# Fitting an antibody to the helices of a DUF357 protein

How can an antibody grip a helical surface where charged and polar side chains lie among methionine, leucine and tyrosine? It has to cover the nonpolar parts without leaving buried polar groups unpartnered. The target here is a DUF357 domain-containing protein from a Candidatus Aenigmatarchaeota archaeon. All structures and outcomes below come from computation, and no affinity has been measured.

Target: MSTEEKLREEIKKWMKRLEEAVEKTRALNNKGGEFLANIKAYQSDSLHFYQKGDLIRSFEALIWAWAYLEIGKDIGILG

Starting antibody: VH: QVQLQESGPGLVEPSGTLSLTCAVSGGSITSRDYFTWVRQTPGTGLEWIGEIDSDGKTNYNPSLKSRVTISVDKSKNQFSLKLSSVIAADTAAYYCARKSSDNYNADYWGQGTLVTVSS VL: DIQMTQSPSSLSASVGDRVSITCRASQNIYDNLNWYQQKPGKAPKLLINALGLLGSGVPSRVSGSGSGTDFTLTISSLQSEDFATYYCQQSNDDSTTFGQGTKVEIK

Folding the sequences together gives this model.
């Protein structure tokens, strides 16, 4: 399996998991709401770049979305 | 709630320019929104015309590219379509659509507007 | 330019039927395929995106499968609100193409 094929599979897998996690997540304050909006924007970017074949930017956007989610939960602005 | 509304002349003379505007309401144009024009001809299916991002980068249907201009005006919360040198085959219902960064699993579409190319 | 071929062009079915619509791309589009539903006089509505996620308000009886060149939309138990025309759409790279549509009619 080529690096490109592996990357496509990883993006699809983690985007699906992210969608499930975001669906179960709520903002606990206004800053949490800003984090959720940014997470959703990065989800949109990831899909856009994936469809354009720009897998590097797609994966980058996916990582940022996950980071905002995990940090937001860790600092208590997302639940 | 975000809403889109197409406007423009419903009748265009052959060889003229079809010009439509899509007004966005219920929300601002954001840096990660993508805007699309699609048409549907009588008796045929949907045809993608082109897309533009909020920064003005465009992609056009290759079969229409020589005649199509799509633009965005953030200050007016609008985007537009111009199709030059129109012929009878350009008679169609024209739709504008927006993919919003707040829900990538949903598109926002206008109601569509019929444009007839006739003398 | 990527051609999208839908089959069938139309079908007749009853409420409760399982229906399937196929879409074939002229070249590999990986999984970059969306499905849309359109009712008369209305704008198209996104049913399934390229990641296989259902659009807003789309019931779980609607599903998509396939990758590469062959894709299928399935409605597991047809309901009265499902009588419509269905389109596949590829958006691989800078290219976007719709299939010609499949009309699902009441039998």
């Amino acid at each position: 399996m080529s690096t490109e094929e592996k990357l496509r599979e990883e993006i699809k897998k983690w985007m699906k998991r992210l969608e499930e996690a975001v669906e179960k997540t709520r903002a606990l304050n206004n800053k949490g709401g800003e984090f959720l909006a940014n997470i959703k924007a990065y989800q949109s970017d990831s899909l856009h770049f994936y469809q354009k074949g720009d897998l590097i930017r797609s994966f980058e956007a996916l990582i940022w979305a996950w980071a905002y989610l995990e940090i937001g939960k860790d600092i208590g602005i997302l639940g | 709630q975000v809403q889109l509304q197409e406007s423009g002349p419903g009748l265009v003379e052959p060889s003229g320019t079809l010009s439509l505007t899509c007004a966005v309401s219920g929300g601002s144009i954001t840096s990660r929104d993508y805007f699309t024009w699609v048409r549907q001809t009588p008796g045929t299916g949907l045809e993608w015309i082109g897309e533009i991002d909020s920064d003005g980068k465009t992609n056009y249907n290759p079969s229409l590219k020589s005649r199509v201009t799509i633009s965005v005006d953030k200050s007016k919360n609008q985007f537009s379509l111009k199709l030059s040198s129109v012929i009878a085959a350009d008679t169609a219902a024209y739709y504008c659509a927006r993919k919003s960064s707040d829900n990538y699993n949903a598109d926002y579409w206008g109601q569509g507007t019929l444009v007839t190319v006739s003398s | 330019d990527i051609q999208m071929t839908q089959s069938p062009s139309s079908l007749s079915a009853s409420v409760g039927d399982r229906v399937s619509i196929t879409c074939r791309a002229s070249q590999n589009i990986y999984d970059n395929l969306n499905w849309y539903q359109q009712k008369p006089g209305k704008a198209p509505k996104l049913l399934i995106n390229a990641l296989g996620l259902l659009g807003s308000g789309v019931p779980s009886r609607v599903s998509g499968s396939g990758s590469g060149t062959d894709f299928t939309l399935t409605i597991s138990s047809l309901q009265s609100e499902d009588f419509a025309t269905y389109y596949c759409q590829q958006s691989n790279d800078d290219s976007t193409t719709f299939g010609q549509g499949t009309k699902v009619e009441i039998k």

Antibody residues are marked HC (heavy chain) or LC (light chain) and numbered sequentially along each chain; unmarked residues belong to the target. Each variant is built from and compared with the reference, the best design so far.

## 1. HC 104 and LC 32

What happens when HC Tyr104 goes to Gln and LC Asn32 to Leu?

The variant is less likely to bind, by the model. In the reference, the CDR-H3 tyrosine lies against Gln43, Ser44 and Leu47 and hydrogen-bonds to Glu19, while the CDR-L1 asparagine meets Tyr50 and Gln51. The variant cannot be placed reliably, so its contacts are unknown.

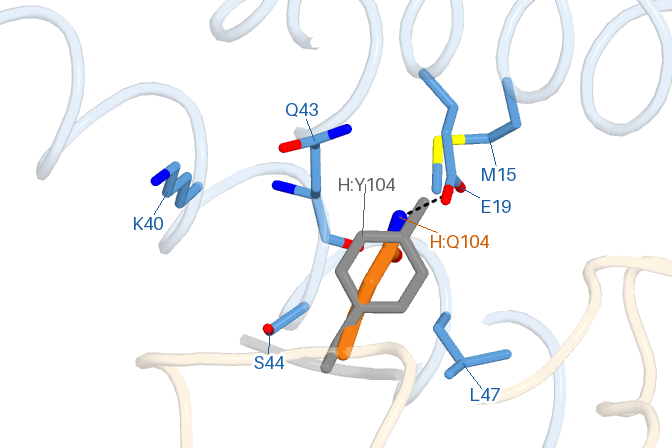
HC Tyr104 to Gln near Glu19, Gln43, Ser44 and Leu47, with the old side chain gray, the new one orange and target residues blue. Throughout, dashed lines are the polar contacts of just the one model drawn; the description keeps to bonds found in a majority of the models.

## 2. HC 101 and 104

How does HC Ser101 to Tyr fare with HC Tyr104 to Asp?

The predicted loss is large, and the binding arrangement becomes uncertain. A bulky ring may not fit where the serine meets Ala41, and aspartate would trade an aromatic surface for a negative charge near Glu19.

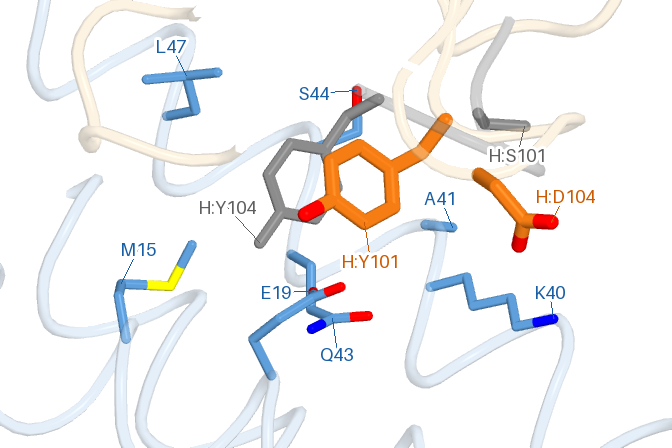
HC Ser101 to Tyr and HC Tyr104 to Asp, overlaid on the earlier pose near Glu19, Ala41 and Leu47.

## 3. HC 104 and LC 91

What about HC Tyr104 to Thr with LC Ser91 to Arg?

This pair is predicted to be damaging and yields no dependable structure. Threonine probably covers less of Leu47 than the ring does, and arginine may crowd the spot where the CDR-L3 serine hydrogen-bonds to Gln51.

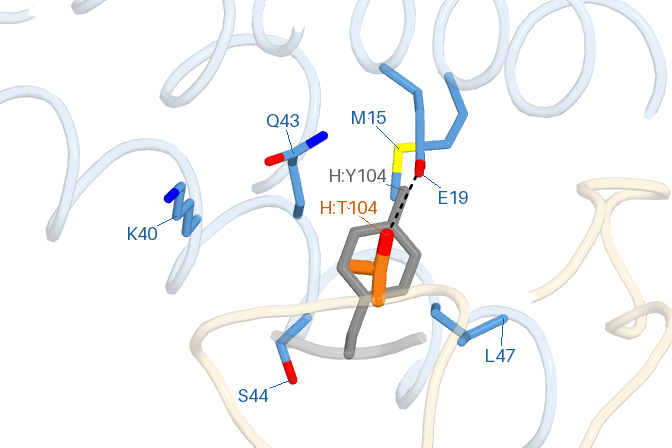
HC Tyr104 to Thr near Gln43, Ser44 and Leu47.

## 4. HC 34, LC 30 and LC 93

What follows from HC Tyr34 to Leu, LC Tyr30 to Ser and LC Asp93 to Met?

All three together are predicted to be tolerated, though the reference stays. HC Leu34 loses the contact with His48, LC Ser30 only grazes Arg8, and LC Met93 lacks the backbone hydrogen bond to Gln51. HC Tyr104 also loses its bond to Glu19. A new salt bridge from LC Asp31 to Arg8 may partly compensate.

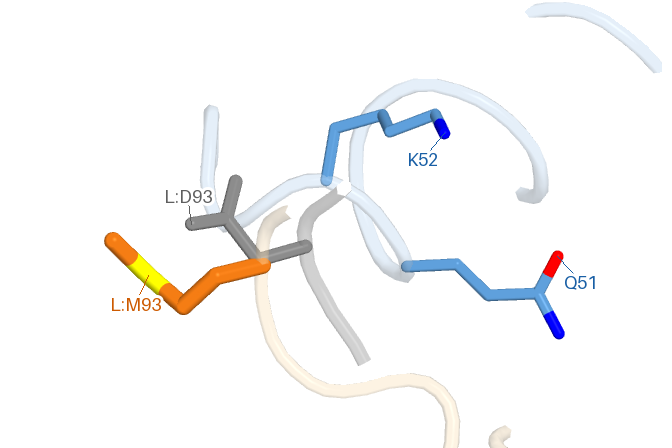
LC Asp93 to Met beside Gln51 and Lys52.

## 5. HC 34

Does HC Tyr34 to Phe make a difference?

The prediction is essentially unchanged, and the replacement is not kept. Either ring in this CDR-H1 position rests against His48, suggesting that the hydroxyl adds little.

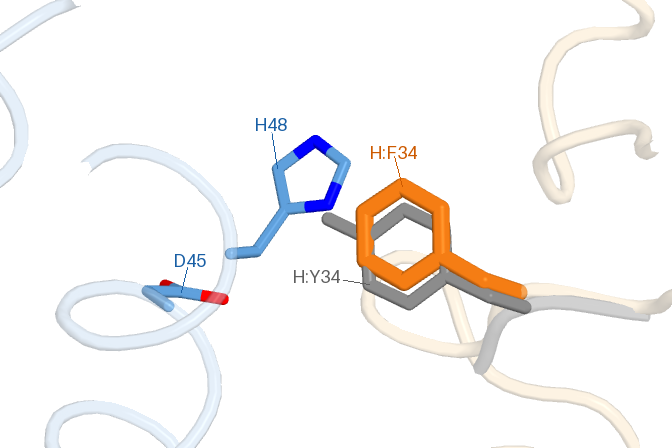
HC Tyr34 to Phe near Asp45 and His48.

## 6. HC 102

What does HC Asp102 to Glu do?

It is predicted to be neutral and is not adopted. Both acids only brush Lys40, so the extra length brings no salt bridge.

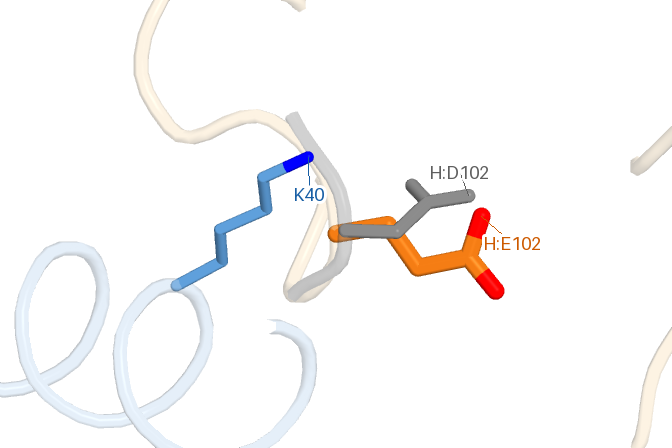
HC Asp102 to Glu near Lys40.

## 7. LC 93

And LC Asp93 to Asn?

The variant is about as likely to bind, by the model, and the reference stands. The hydrogen bond to Gln51 joins the two backbones, which probably explains why removing the charge matters little.

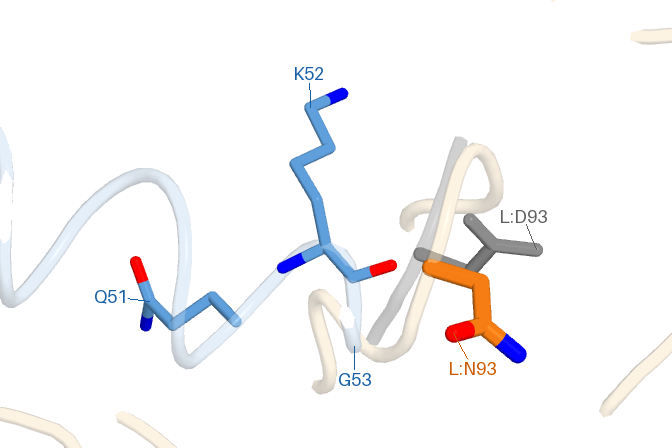
LC Asp93 to Asn near Gln51, Lys52 and Gly53.

## 8. HC 106 and LC 92

How do HC Ala106 to Ile and LC Asn92 to Thr turn out?

They bring a large predicted loss, with no reliable placement. The old contacts offer little explanation: the alanine has no lasting target partner, and the asparagine scarcely reaches Gln51. The branched side chains may distort their loops.

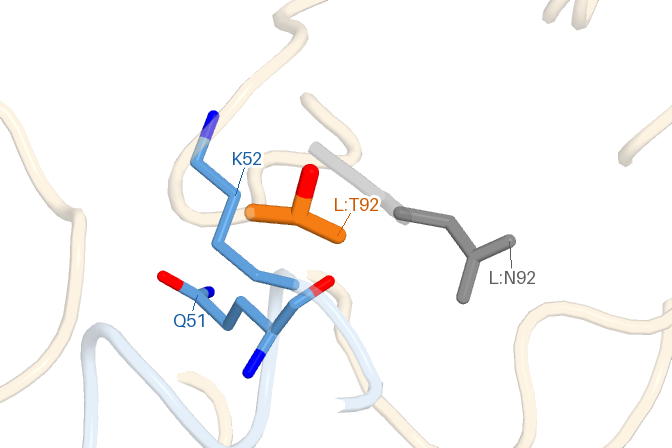
LC Asn92 to Thr, overlaid on the earlier pose near Gln51 and Lys52.

## 9. HC 51, HC 104 and LC 94

What comes of HC Glu51 to Trp, HC Tyr104 to Thr and LC Asp94 to Glu?

The variant is far less likely to bind, by the model, and its position is unresolved. Both original acids form salt bridges with Lys52. Tryptophan cannot do so, and glutamate has a different reach from aspartate. The CDR-H3 ring is gone too, so no single cause can be assigned.

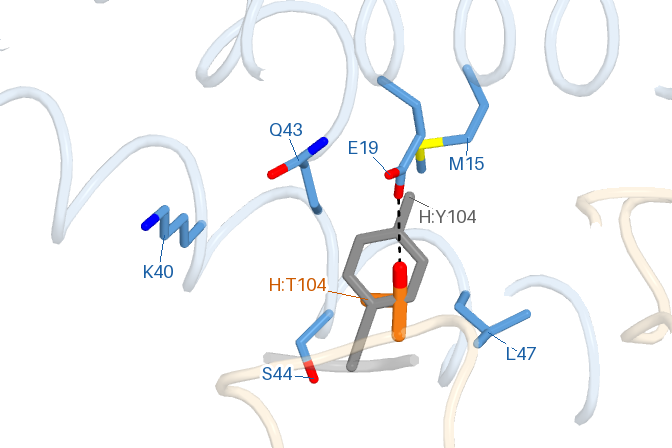
HC Tyr104 to Thr near Met15, Glu19 and Leu47.

## 10. HC 32, LC 50 and LC 93

What is the effect of HC Arg32 to Tyr, LC Ala50 to Tyr and LC Asp93 to Glu?

The result is a predicted loss, without a trustworthy model of the complex. Tyrosine cannot reproduce the arginine's salt bridge to Asp45, and a ring may be too large where the CDR-L2 alanine meets Gln51.

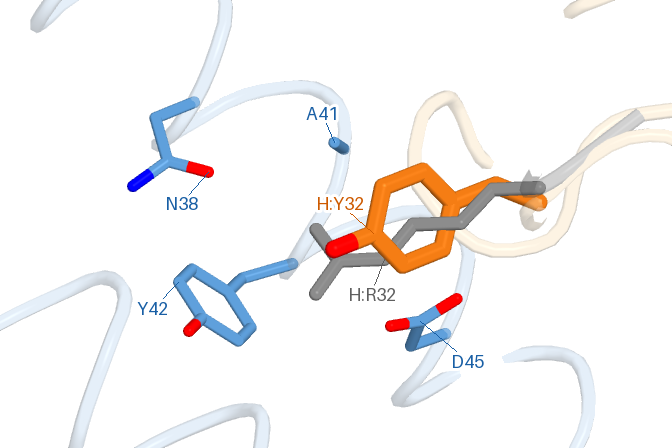
HC Arg32 to Tyr, overlaid on the earlier pose near Ala41, Tyr42 and Asp45.

## 11. HC 99 and 105

What happens with HC Lys99 to Glu and HC Asn105 to Lys?

The pair is predicted to be advantageous and becomes the reference. HC Lys99 has no persistent target contact, whereas glutamate hydrogen-bonds to His48 and Gln51. HC Lys105 turns a glancing contact with Glu19 into a salt bridge, while HC Tyr104 loses its hydrogen bond there. LC Asp31 and LC Asn32 also engage Arg8. Both new CDR-H3 side chains find complementary partners, so either or both may account for the gain.

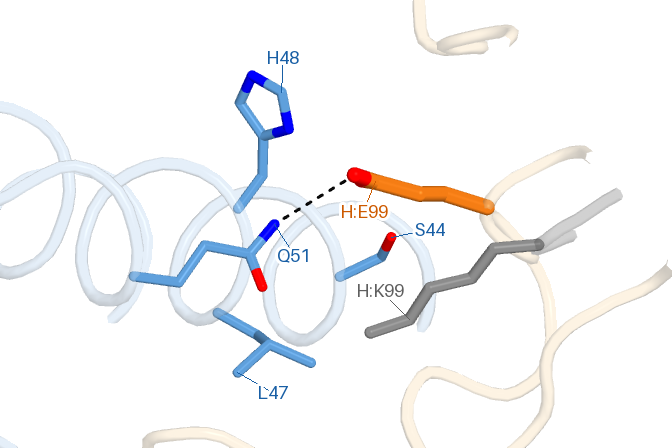
HC Lys99 to Glu near His48 and Gln51.

## 12. HC 35

Does HC Phe35 to Trp change anything?

Yes, it is predicted to be damaging. Neither ring has a lasting contact with the target, yet the hydrogen bonds from HC Glu99 to Gln51 and LC Asn32 to Arg8 disappear. The larger ring may shift neighbouring loops.

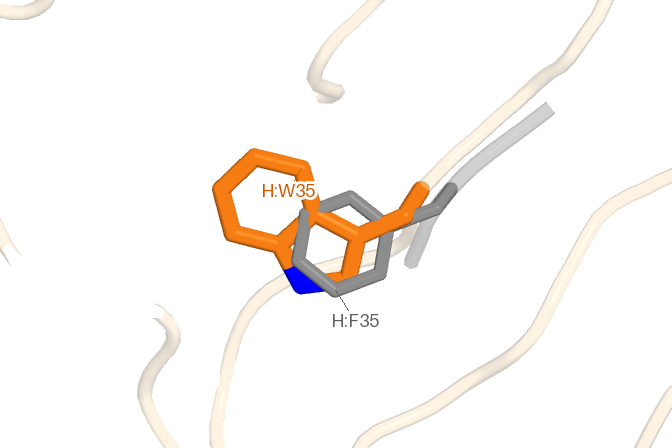
HC Phe35 to Trp, with no target residue close enough to be drawn.

## 13. HC 32 and 100

How does HC Arg32 to Lys combine with HC Ser100 to Tyr?

The model makes this variant less likely to bind. Lysine keeps the Asp45 salt bridge but drops the hydrogen bond to Asn38. HC Tyr100 loses the serine's backbone bond to Ser44, and bonds from HC Ser101 to Ala41 and HC Glu99 to Gln51 also go, suggesting a displaced CDR-H3.

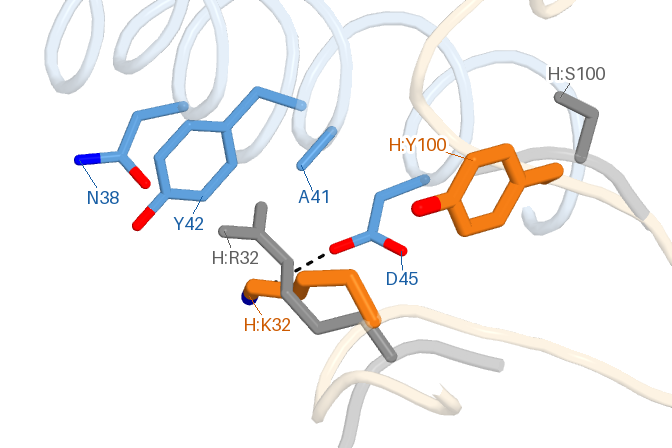
HC Arg32 to Lys and HC Ser100 to Tyr, with Asn38, Ala41, Tyr42 and Asp45.

## 14. HC 104, LC 32 and LC 93

What results from HC Tyr104 to Phe, LC Asn32 to Ile and LC Asp93 to Pro?

There is a predicted gain, and all three carry forward. HC Phe104 keeps the ring's contacts with Met15, Gln43, Ser44 and Leu47 and adds Glu19. LC Ile32 gives up hydrogen bonds to Arg8 and the Tyr50 backbone but stays against Tyr50 and Gln51. LC Pro93 loses a backbone bond to Lys52. Better nonpolar packing may outweigh these losses, though no replacement is tested alone.

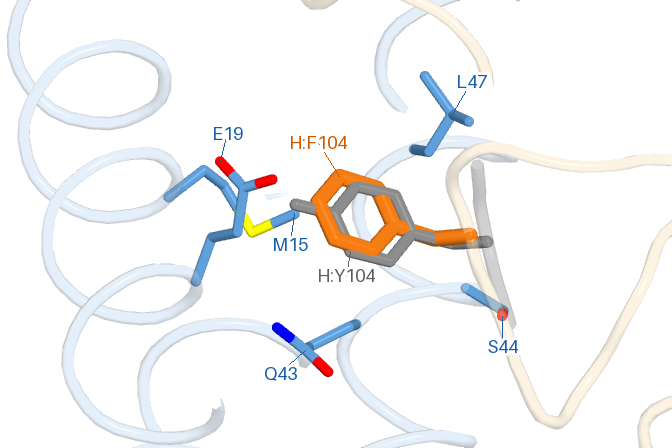
HC Tyr104 to Phe among Met15, Glu19, Gln43, Ser44 and Leu47.

## 15. LC 53

What does LC Leu53 to Phe do?

It makes the antibody more likely to bind, by the model, and joins the reference. The CDR-L2 leucine only skims Glu19, while phenylalanine lies across Met15, Lys16 and Glu19. The broad ring probably covers the methionine and the carbon stems of its charged neighbours.

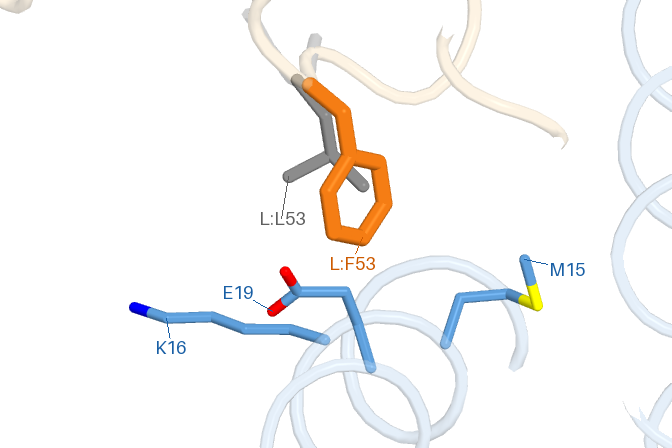
LC Leu53 to Phe beside Met15, Lys16 and Glu19.

## 16. LC 51

And LC Leu51 to Pro?

This is predicted to be severely damaging. Leucine reaches Met15, Leu47 and Tyr50; proline keeps Tyr50 and picks up Lys12 but abandons the other two. HC Phe104 also loses Met15, and HC Glu99 its bond to Gln51. New polar contacts elsewhere apparently cannot repay the disrupted hydrophobic cluster.

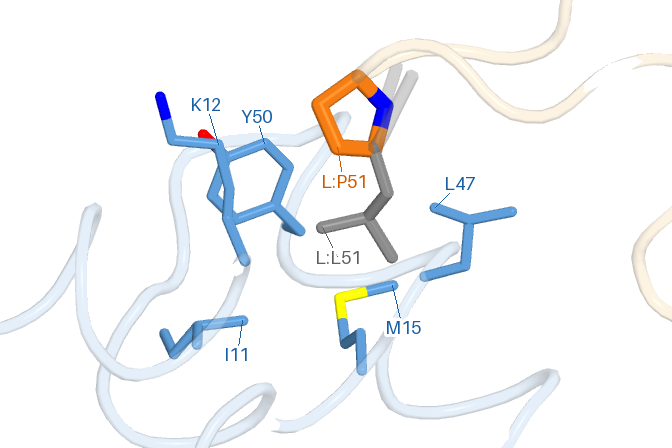
LC Leu51 to Pro near Lys12, Met15, Leu47 and Tyr50.

## 17. HC 102 and LC 50

How do HC Asp102 to Tyr and LC Ala50 to Thr fare?

They give a predicted loss and are not kept. The tyrosine, like the aspartate, hardly meets Lys40 or Ser44. Threonine adds Tyr50 to the alanine's Gln51 contact, but LC Ile32 loses Tyr50 and HC Ser101 loses its backbone bond to Ala41. Crowding is possible, although contacts are also gained and the cause remains unclear.

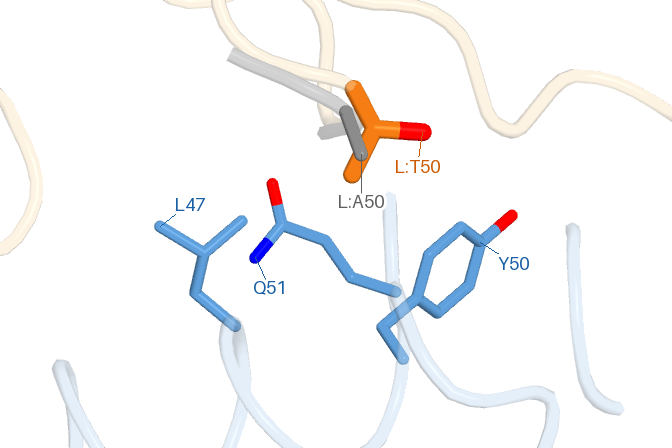
LC Ala50 to Thr near Leu47, Tyr50 and Gln51.

## The resulting antibody

Which design comes out best?

Variant 15 does, and it is far more likely to bind than the start, by the model. It carries HC Glu99, HC Phe104, HC Lys105, LC Ile32, LC Phe53 and LC Pro93, and its interface is predicted with confidence.

Final sequence: VH: QVQLQESGPGLVEPSGTLSLTCAVSGGSITSRDYFTWVRQTPGTGLEWIGEIDSDGKTNYNPSLKSRVTISVDKSKNQFSLKLSSVIAADTAAYYCARESSDNFKADYWGQGTLVTVSS VL: DIQMTQSPSSLSASVGDRVSITCRASQNIYDILNWYQQKPGKAPKLLINALGFLGSGVPSRVSGSGSGTDFTLTISSLQSEDFATYYCQQSNPDSTTFGQGTKVEIK

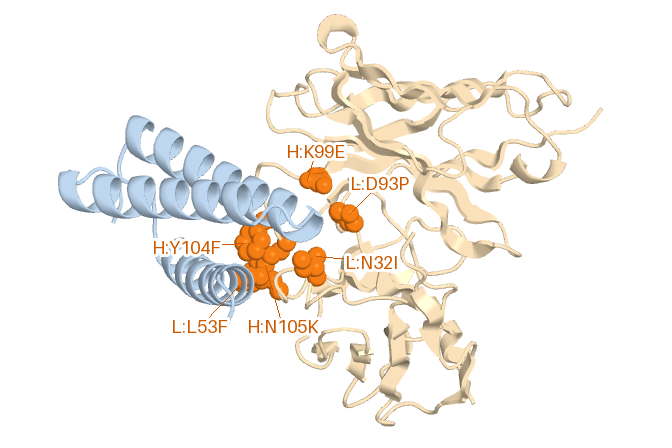
The final complex, with the target pale blue, the antibody pale orange and side chains that differ from the start as orange spheres.

## What this target asks of a binder

What do the predictions favor?

They favor nonpolar cover around Met15, Leu47 and Tyr50: an aromatic ring at HC 104, leucine at LC 51 and phenylalanine at LC 53, with isoleucine accepted at LC 32. Around this patch, the preferred design supplies matched polar partners. HC Arg32 pairs with Asp45, HC Glu51 with Lys52, HC Lys105 with Glu19 and LC Asp31 with Lys12, while HC Glu99 bonds to His48 and Gln51. Serines at HC 100 and 101 hold Ser44 and Ala41 through backbone hydrogen bonds. LC 93 accepts varied side chains.

The clearest things to avoid are proline at LC 51 and tryptophan at HC 35, each predicted to be damaging on its own. The predictions also disfavor nonaromatic residues at HC 104 and added bulk at HC 100, HC 101 or LC 50, though that evidence comes only from combined replacements.